# Fitting a helical minibinder to L-rhamnose mutarotase

The surface that this binder covered on bacterial L-rhamnose mutarotase was formed by two largely helical stretches and their adjoining loops. Aromatic and other nonpolar side chains lay there among charged ones, facing an 84-residue minibinder with three helices. All structures and binding effects described here were computed, and none was measured in an experiment.

Target sequence: METIALRMNLHPGQAAEYKRRHDEIWPELAYVLKQAGVSDYSIFLDEETHHLFAVLKRSENHGMDDIPENEVVRRWWDFMADIMETNADNSPVEIPLTKVFHLP

Starting binder: NNNRPTPADEEEDAEIIAEMKEHALQNSDAALEMRAGNARDYLPIFRRKAAKGDDKQAMMMVRFLEAMLEYLEPLIAERKRAKQ

The two are predicted to dock like this:
Amino acid sequence: METIALRMNLHPGQAAEYKRRHDEIWPELAYVLKQAGVSDYSIFLDEETHHLFAVLKRSENHGMDDIPENEVVRRWWDFMADIMETNADNSPVEIPLTKVFHLP
Amino acid sequence: NNNRPTPADEEEDAEIIAEMKEHALQNSDAALEMRAGNARDYLPIFRRKAAKGDDKQAMMMVRFLEAMLEYLEPLIAERKRAKQ
Repeated sequence: METIALRMNLHPGQAAEYKRRHDEIWPELAYVLKQAGVSDYSIFLDEETHHLFAVLKRSENHGMDDIPENEVVRRWWDFMADIMETNADNSPVEIPLTKVFHLP
Repeated sequence: NNNRPTPADEEEDAEIIAEMKEHALQNSDAALEMRAGNARDYLPIFRRKAAKGDDKQAMMMVRFLEAMLEYLEPLIAERKRAKQ
């Protein structure tokens, strides 16, 4: 298992809506993430900057590289695109973060 | 080994399916219809991938979607009758 983190960008004023959509996360999307080897997936919002910080664990043989081809994931992106910064294909703009410390 | 679901994968799926069923009871009629519609659209895509015989994740996705529809379709029909 390894822990990774990335930053995304929420549109201003959308904090409550972002939380509501994730509280009602599609069960098929949660299933896709679990099957890809993802666990302990948390997203934190810095309300001053509108930065979202996703922190998750993934297995050594994770399938996250195949996630962008999954139809459930692509529909989730389309669904979320109106409240966050996305690329042209509606995937979220993601900035990988560098792990600089871990206390086991 | 990566091309077929294991007993551990099936046990984990059963837990996720149980949670899905519990959450579905809280959904609006519109949300249930949307989820069932999406699952019907997903199934042929994942069935085609699963038919190749070397895609464990597609096989597991088909099983999940079939369980989802098997649960949701009667629930949707029951709610439609209750509204009339």

Each step mutated the working design, meaning the best one up to that point.

## The helices facing target Y31 and V72

Step 1 was M61V, at a helix 3 methionine that rested against target Y31 and V32. It was predicted to impair binding. The variant could not be placed reliably on the target, so its contacts were unknown, but the short, branched valine may have lacked methionine's reach.

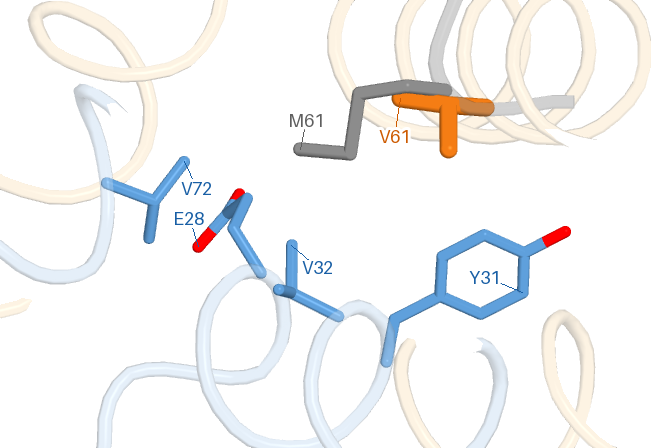
M61V beside target E28, Y31, V32 and V72, with the old side chain in gray, the new one in orange and target residues in blue. The close-ups each come from a single predicted structure, whose polar contacts are dashed; the text goes by what most predictions agree on, which may be fewer bonds.

Step 2 paired M60S with F64V on helix 3. M60 touched target Q35 and made a backbone hydrogen bond to Y31, while F64 lay against target P27, E28 and Y31. The pair came out behind in the prediction, with no dependable bound structure. Both mutations removed nonpolar surface, and either could have been responsible.

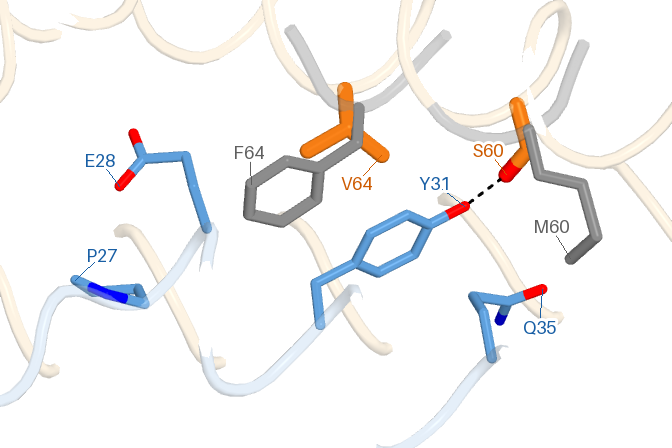
F64V and M60S with target P27, E28, Y31 and Q35.

Step 3, F64W, enlarged the ring facing target P27, E28 and Y31. This was expected to hurt. The binding geometry was uncertain, though tryptophan may have been too bulky for the space.

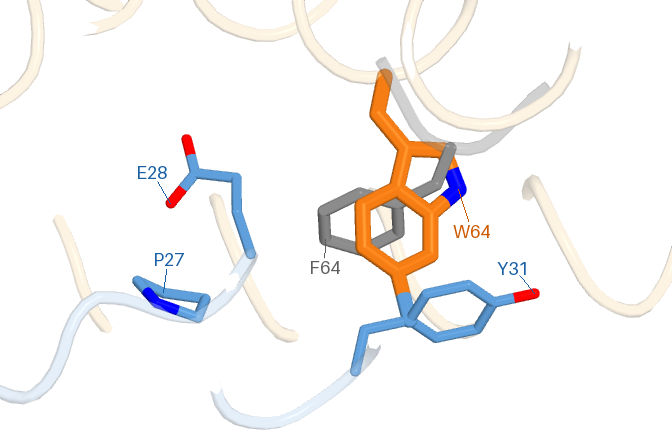
F64W with target P27, E28 and Y31.

Step 4 combined F64L, at the same site, with Y42H, at a helix 2 tyrosine that touched target E28, E71, V72 and R75. Together they were predicted to be harmful. No clear placement emerged, and the cost could not be divided between the two smaller side chains.

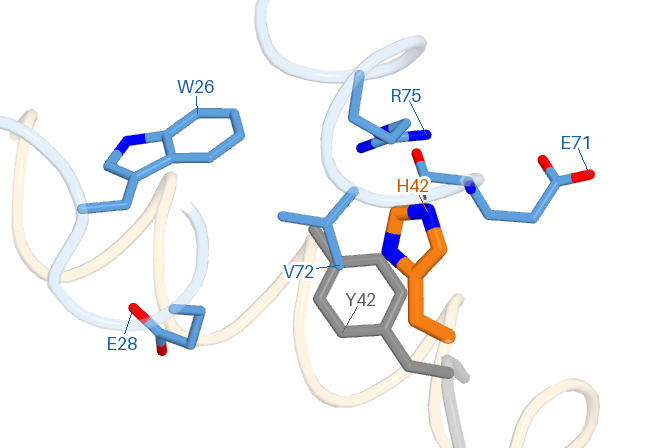
Y42H among target W26, E28, E71, V72 and R75.

In step 5, F64M exchanged the ring on target P27, E28 and Y31 for a flexible nonpolar chain. It came out behind in the prediction and left the complex poorly defined. Nonpolar character alone was apparently not enough here.

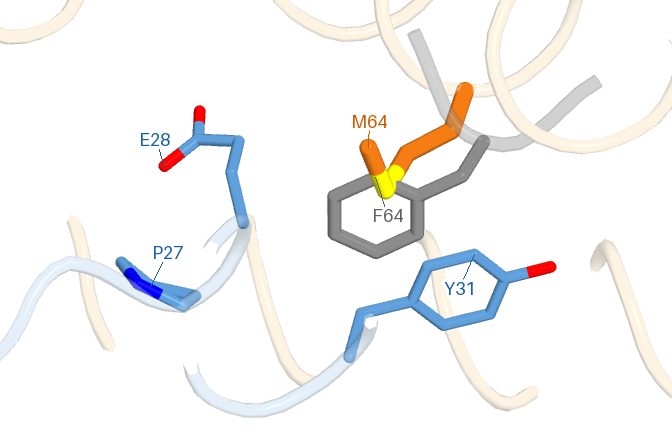
F64M next to target P27, E28 and Y31.

Step 6 made E12D and M61Q. E12, on helix 1, had no consistent target contact, whereas M61 touched target Y31 and V32. The pair was predicted to impair binding, and no trustworthy complex resulted. A polar amide may have suited that nonpolar contact poorly, although E12D could have contributed.

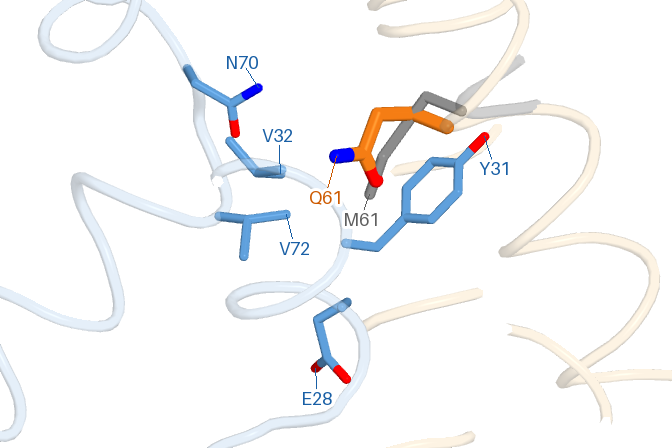
M61Q, overlaid on the earlier design's pose, with target E28, Y31, V32, N70 and V72.

Step 7 joined F46Y to M60S. F46, on helix 2, leaned on target N70 and V72, and M60 met target Y31 and Q35. The combination was expected to hurt. Without a reliable structure, neither the added ring hydroxyl nor the shortened side chain could be singled out.

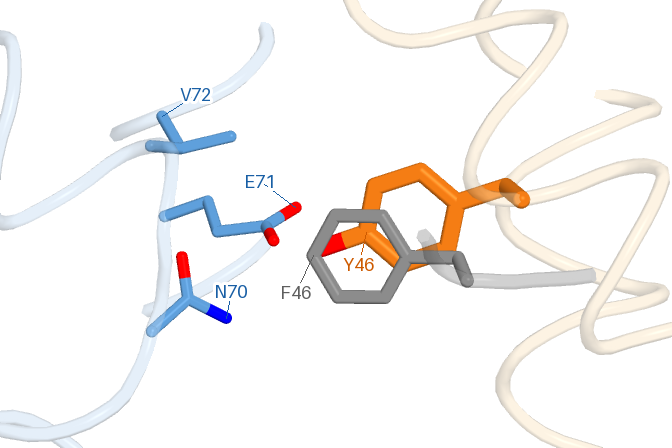
F46Y beside target N70, E71 and V72.

Step 8, F64Q, put an amide in place of the ring contacting target P27, E28 and Y31. It was predicted to be harmful, and the binder's position was unresolved. Taken with the other substitutions here, this suggested a preference for a flat, nonpolar group of phenylalanine's size.

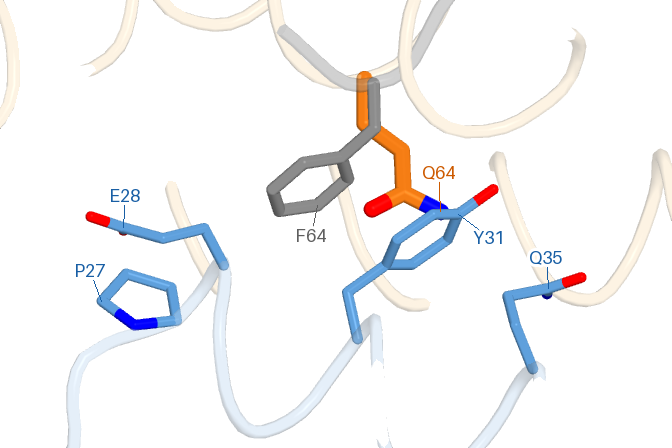
F64Q, superimposed on the earlier design's pose, with target P27, E28, Y31 and Q35.

Step 9 introduced D13V and M61H. D13, on helix 1, touched target Y31 and hydrogen-bonded to it and to Q35, while M61 lay against target Y31 and V32. The variant came out behind in the prediction, so the starting binder remained the working design. Lost hydrogen bonds or an ill-fitting histidine were possible causes, but there was no convincing complex to inspect.

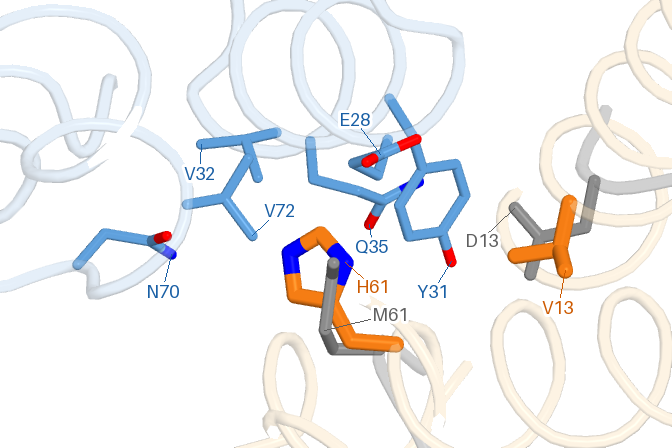
M61H and D13V, laid onto the earlier design's pose, with target E28, Y31, V32, Q35, N70 and V72.

## Around the target loop at W26

Step 10 was R35H on helix 2. The arginine lay against target W26 and P27 and hydrogen-bonded to the backbone of target E24. The mutation was predicted to improve binding greatly and entered the working design.

H35 kept the W26 and P27 contacts without that hydrogen bond. Binder H23 and N27 now bonded to the backbone of target D23, and N27 touched target E24. Meanwhile, binder M20 left target P27, and binder D41 lost its packing and salt bridge with target R75. The compact ring may have let the neighboring part of the binder settle against the target loop.

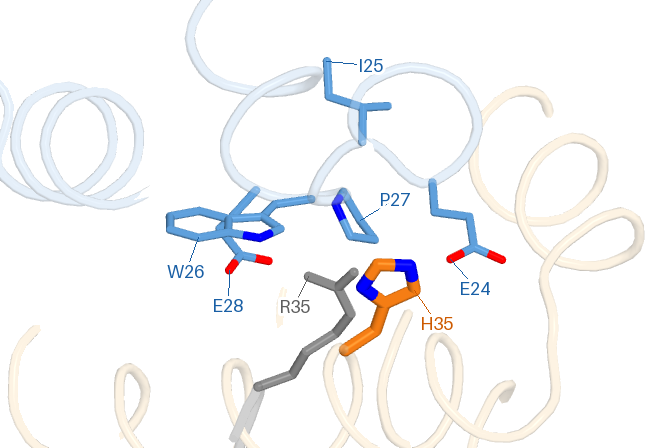
R35H with target E24, I25, W26, P27 and E28.

Step 11, N27L, changed the binder loop residue that bonded to the target D23 backbone and touched E24. It was expected to hurt badly. Leucine reached target E24 and P27, and binder M20 and H23 gained packing contacts. However, both hydrogen bonds to target D23 disappeared, as did the contacts from binder S28 and A31 to target E24. The added packing probably could not repay the disruption of this polar network.

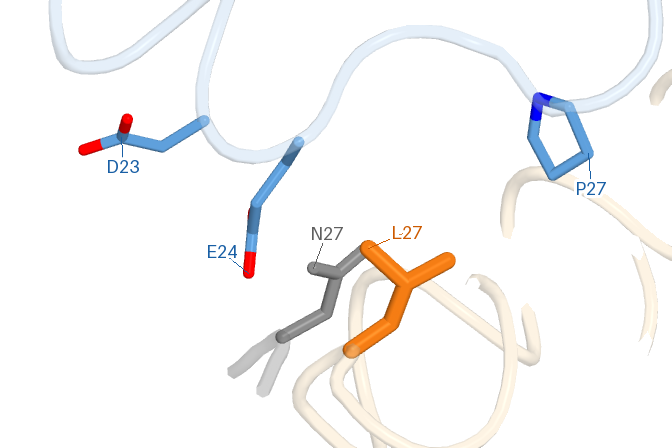
N27L near target D23, E24 and P27.

Step 12 made N38M, where the helix 2 asparagine only grazed target W26 and E28. This was predicted to impair binding. Methionine rested on W26 and binder L65 reached target E28, but binder N27 lost its bond to target D23. The longer side chain may have shifted the fit nearby.

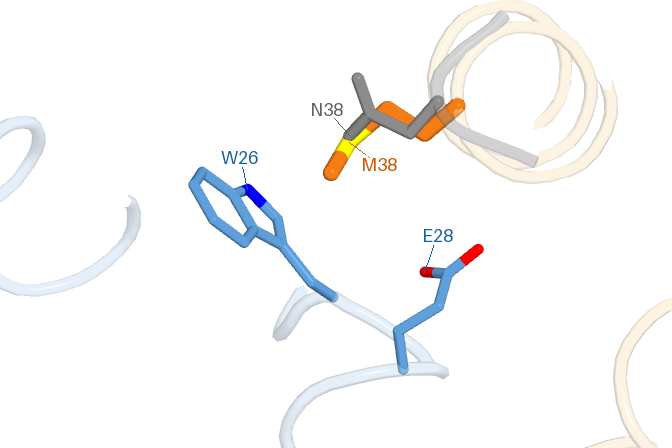
N38M beside target W26 and E28.

Step 13 combined N38F, at that same lightly touching position, with M20Y, at a helix 1 methionine then contacting target A30. The pair came out far behind in the prediction. F38 met target W26, Y20 met target P27, and binder A39, L65 and M68 gained contacts with target E28. Yet binder H23 and N27 lost their bonds to target D23, and N27 left target E24. Extra bulk may again have displaced the binder, though neither ring was tested alone.

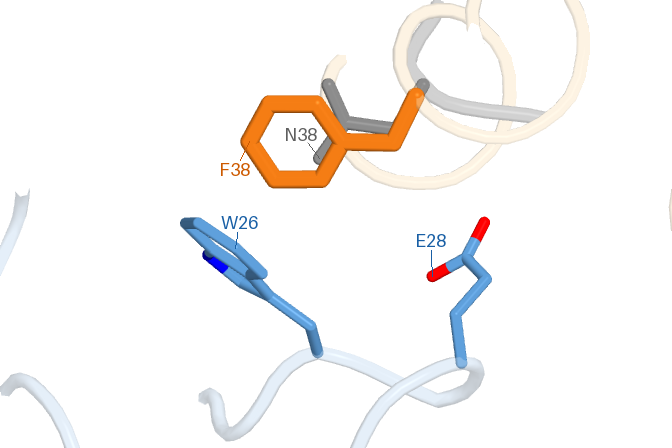
N38F beside target W26 and E28.

## Helix 1 along target Y31 and K34

Step 14 brought D13L and I16T. D13 touched target Y31 and hydrogen-bonded to Y31 and Q35, while I16 lay against target Y31 and K34. The pair was predicted to be helpful, and both mutations were carried forward with R35H.

L13 and T16 both rested on target Y31, and T16 hydrogen-bonded to target K34. Binder E12 reached K34 too, binder M20 moved from target A30 back to P27, and binder H35 bonded to the target E24 backbone. The bonds to target D23 were lost, so they were evidently not indispensable. Leucine beside an aromatic ring and a hydroxyl beside lysine were plausible matches, but their contributions were not separated.

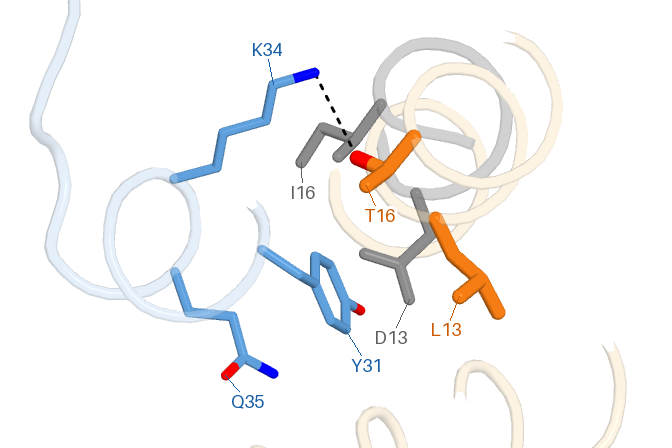
I16T and D13L with target Y31, K34 and Q35.

Step 15, E12L, replaced a glutamate that now touched target Y31 and K34. It was predicted to be harmless but no real help, and was not kept. Leucine retained those contacts and added target Q35, while binder T16 lost its bond to K34. The gain and loss may have canceled.

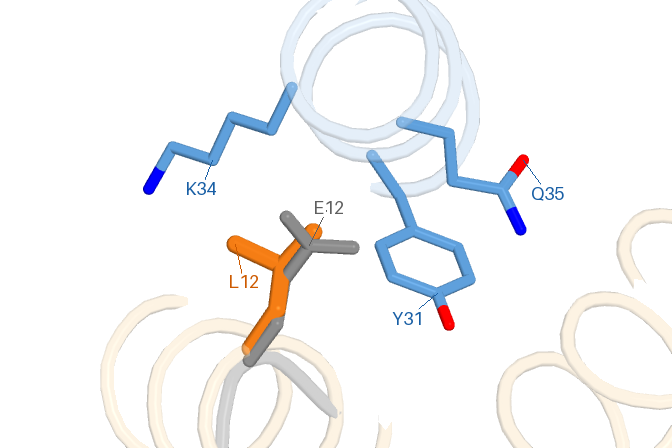
E12L with target Y31, K34 and Q35.

## Helix 2 and its loop, from target E24 to R75

Step 16 paired N27L with A31Q. By then N27 only brushed target D23 and E24, and A31, on helix 2, sat against target E24. The variant came out behind in the prediction. Q31 touched and hydrogen-bonded to E24, but L27 had no lasting contact, and binder S28 and H35 lost their bonds to E24. As in step 11, a disturbed polar network was a plausible cause, although here either mutation could have been responsible.

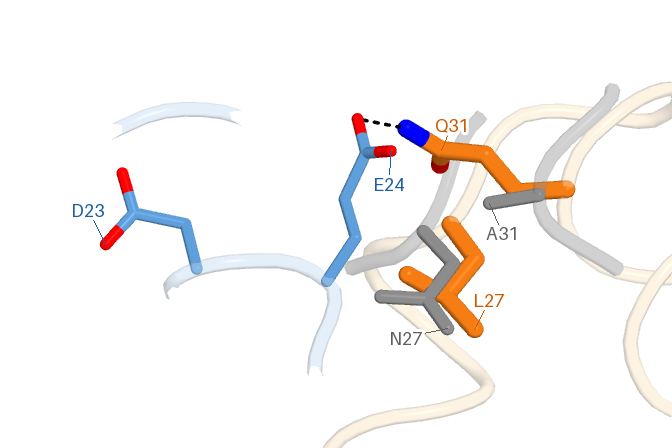
A31Q and N27L near target D23 and E24.

Step 17 was Y42L, at the tyrosine then touching target W26, E28, E71, V72 and R75. It was expected to help and joined the working design. Leucine kept all those contacts except W26, which binder M34 and N38 now met, and binder M68 reached target E28. A smaller nonpolar side chain may have allowed its neighbors to approach more closely.

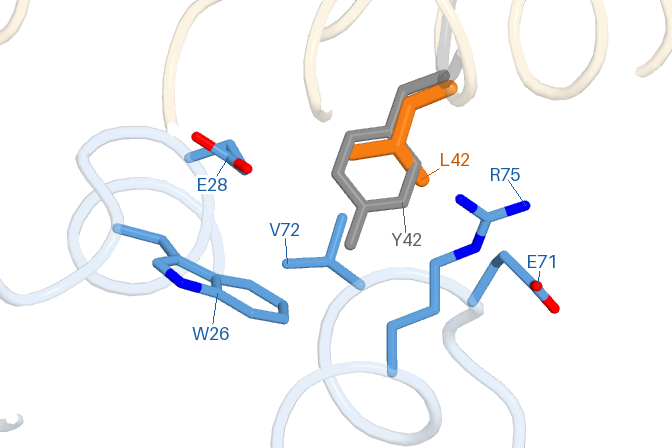
Y42L among target W26, E28, E71, V72 and R75.

## The whole interface

The best design carried D13L, I16T, R35H and Y42L. It came out far ahead of the start in the prediction, with a confidently modelled interface.

Final binder: NNNRPTPADEEELAETIAEMKEHALQNSDAALEMHAGNARDLLPIFRRKAAKGDDKQAMMMVRFLEAMLEYLEPLIAERKRAKQ

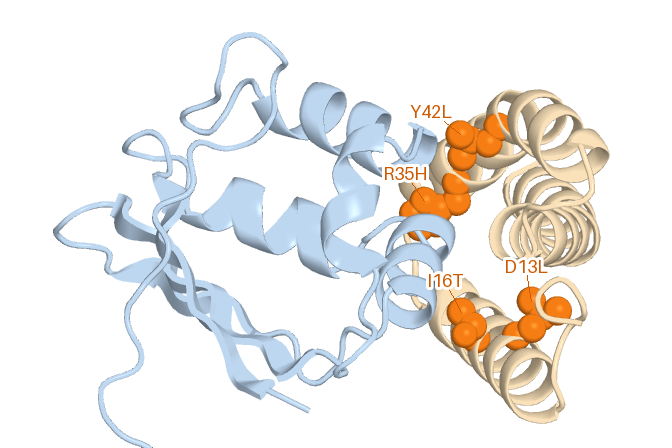
The final complex, with the target in pale blue, the binder in pale orange and side chains that differ from the start as orange spheres.

Over target P27, E28 and Y31, the predictions favored phenylalanine at binder position 64 and methionine at 61. Every variant that replaced either fell behind, though all were tried on the starting design. Along target Y31 and K34, leucine at binder position 13 and threonine at 16 were favored as a pair, while position 12 accepted glutamate or leucine. Leucine at binder position 42 suited the space between target E28, E71, V72 and R75.

Near target E24 and W26, the predictions favored compact, polar binder residues: histidine at 35 and asparagine at 27 and 38. The changes to avoid were leucine at 27 and large nonpolar side chains at 38, which cost nearby hydrogen bonds even when they added packing.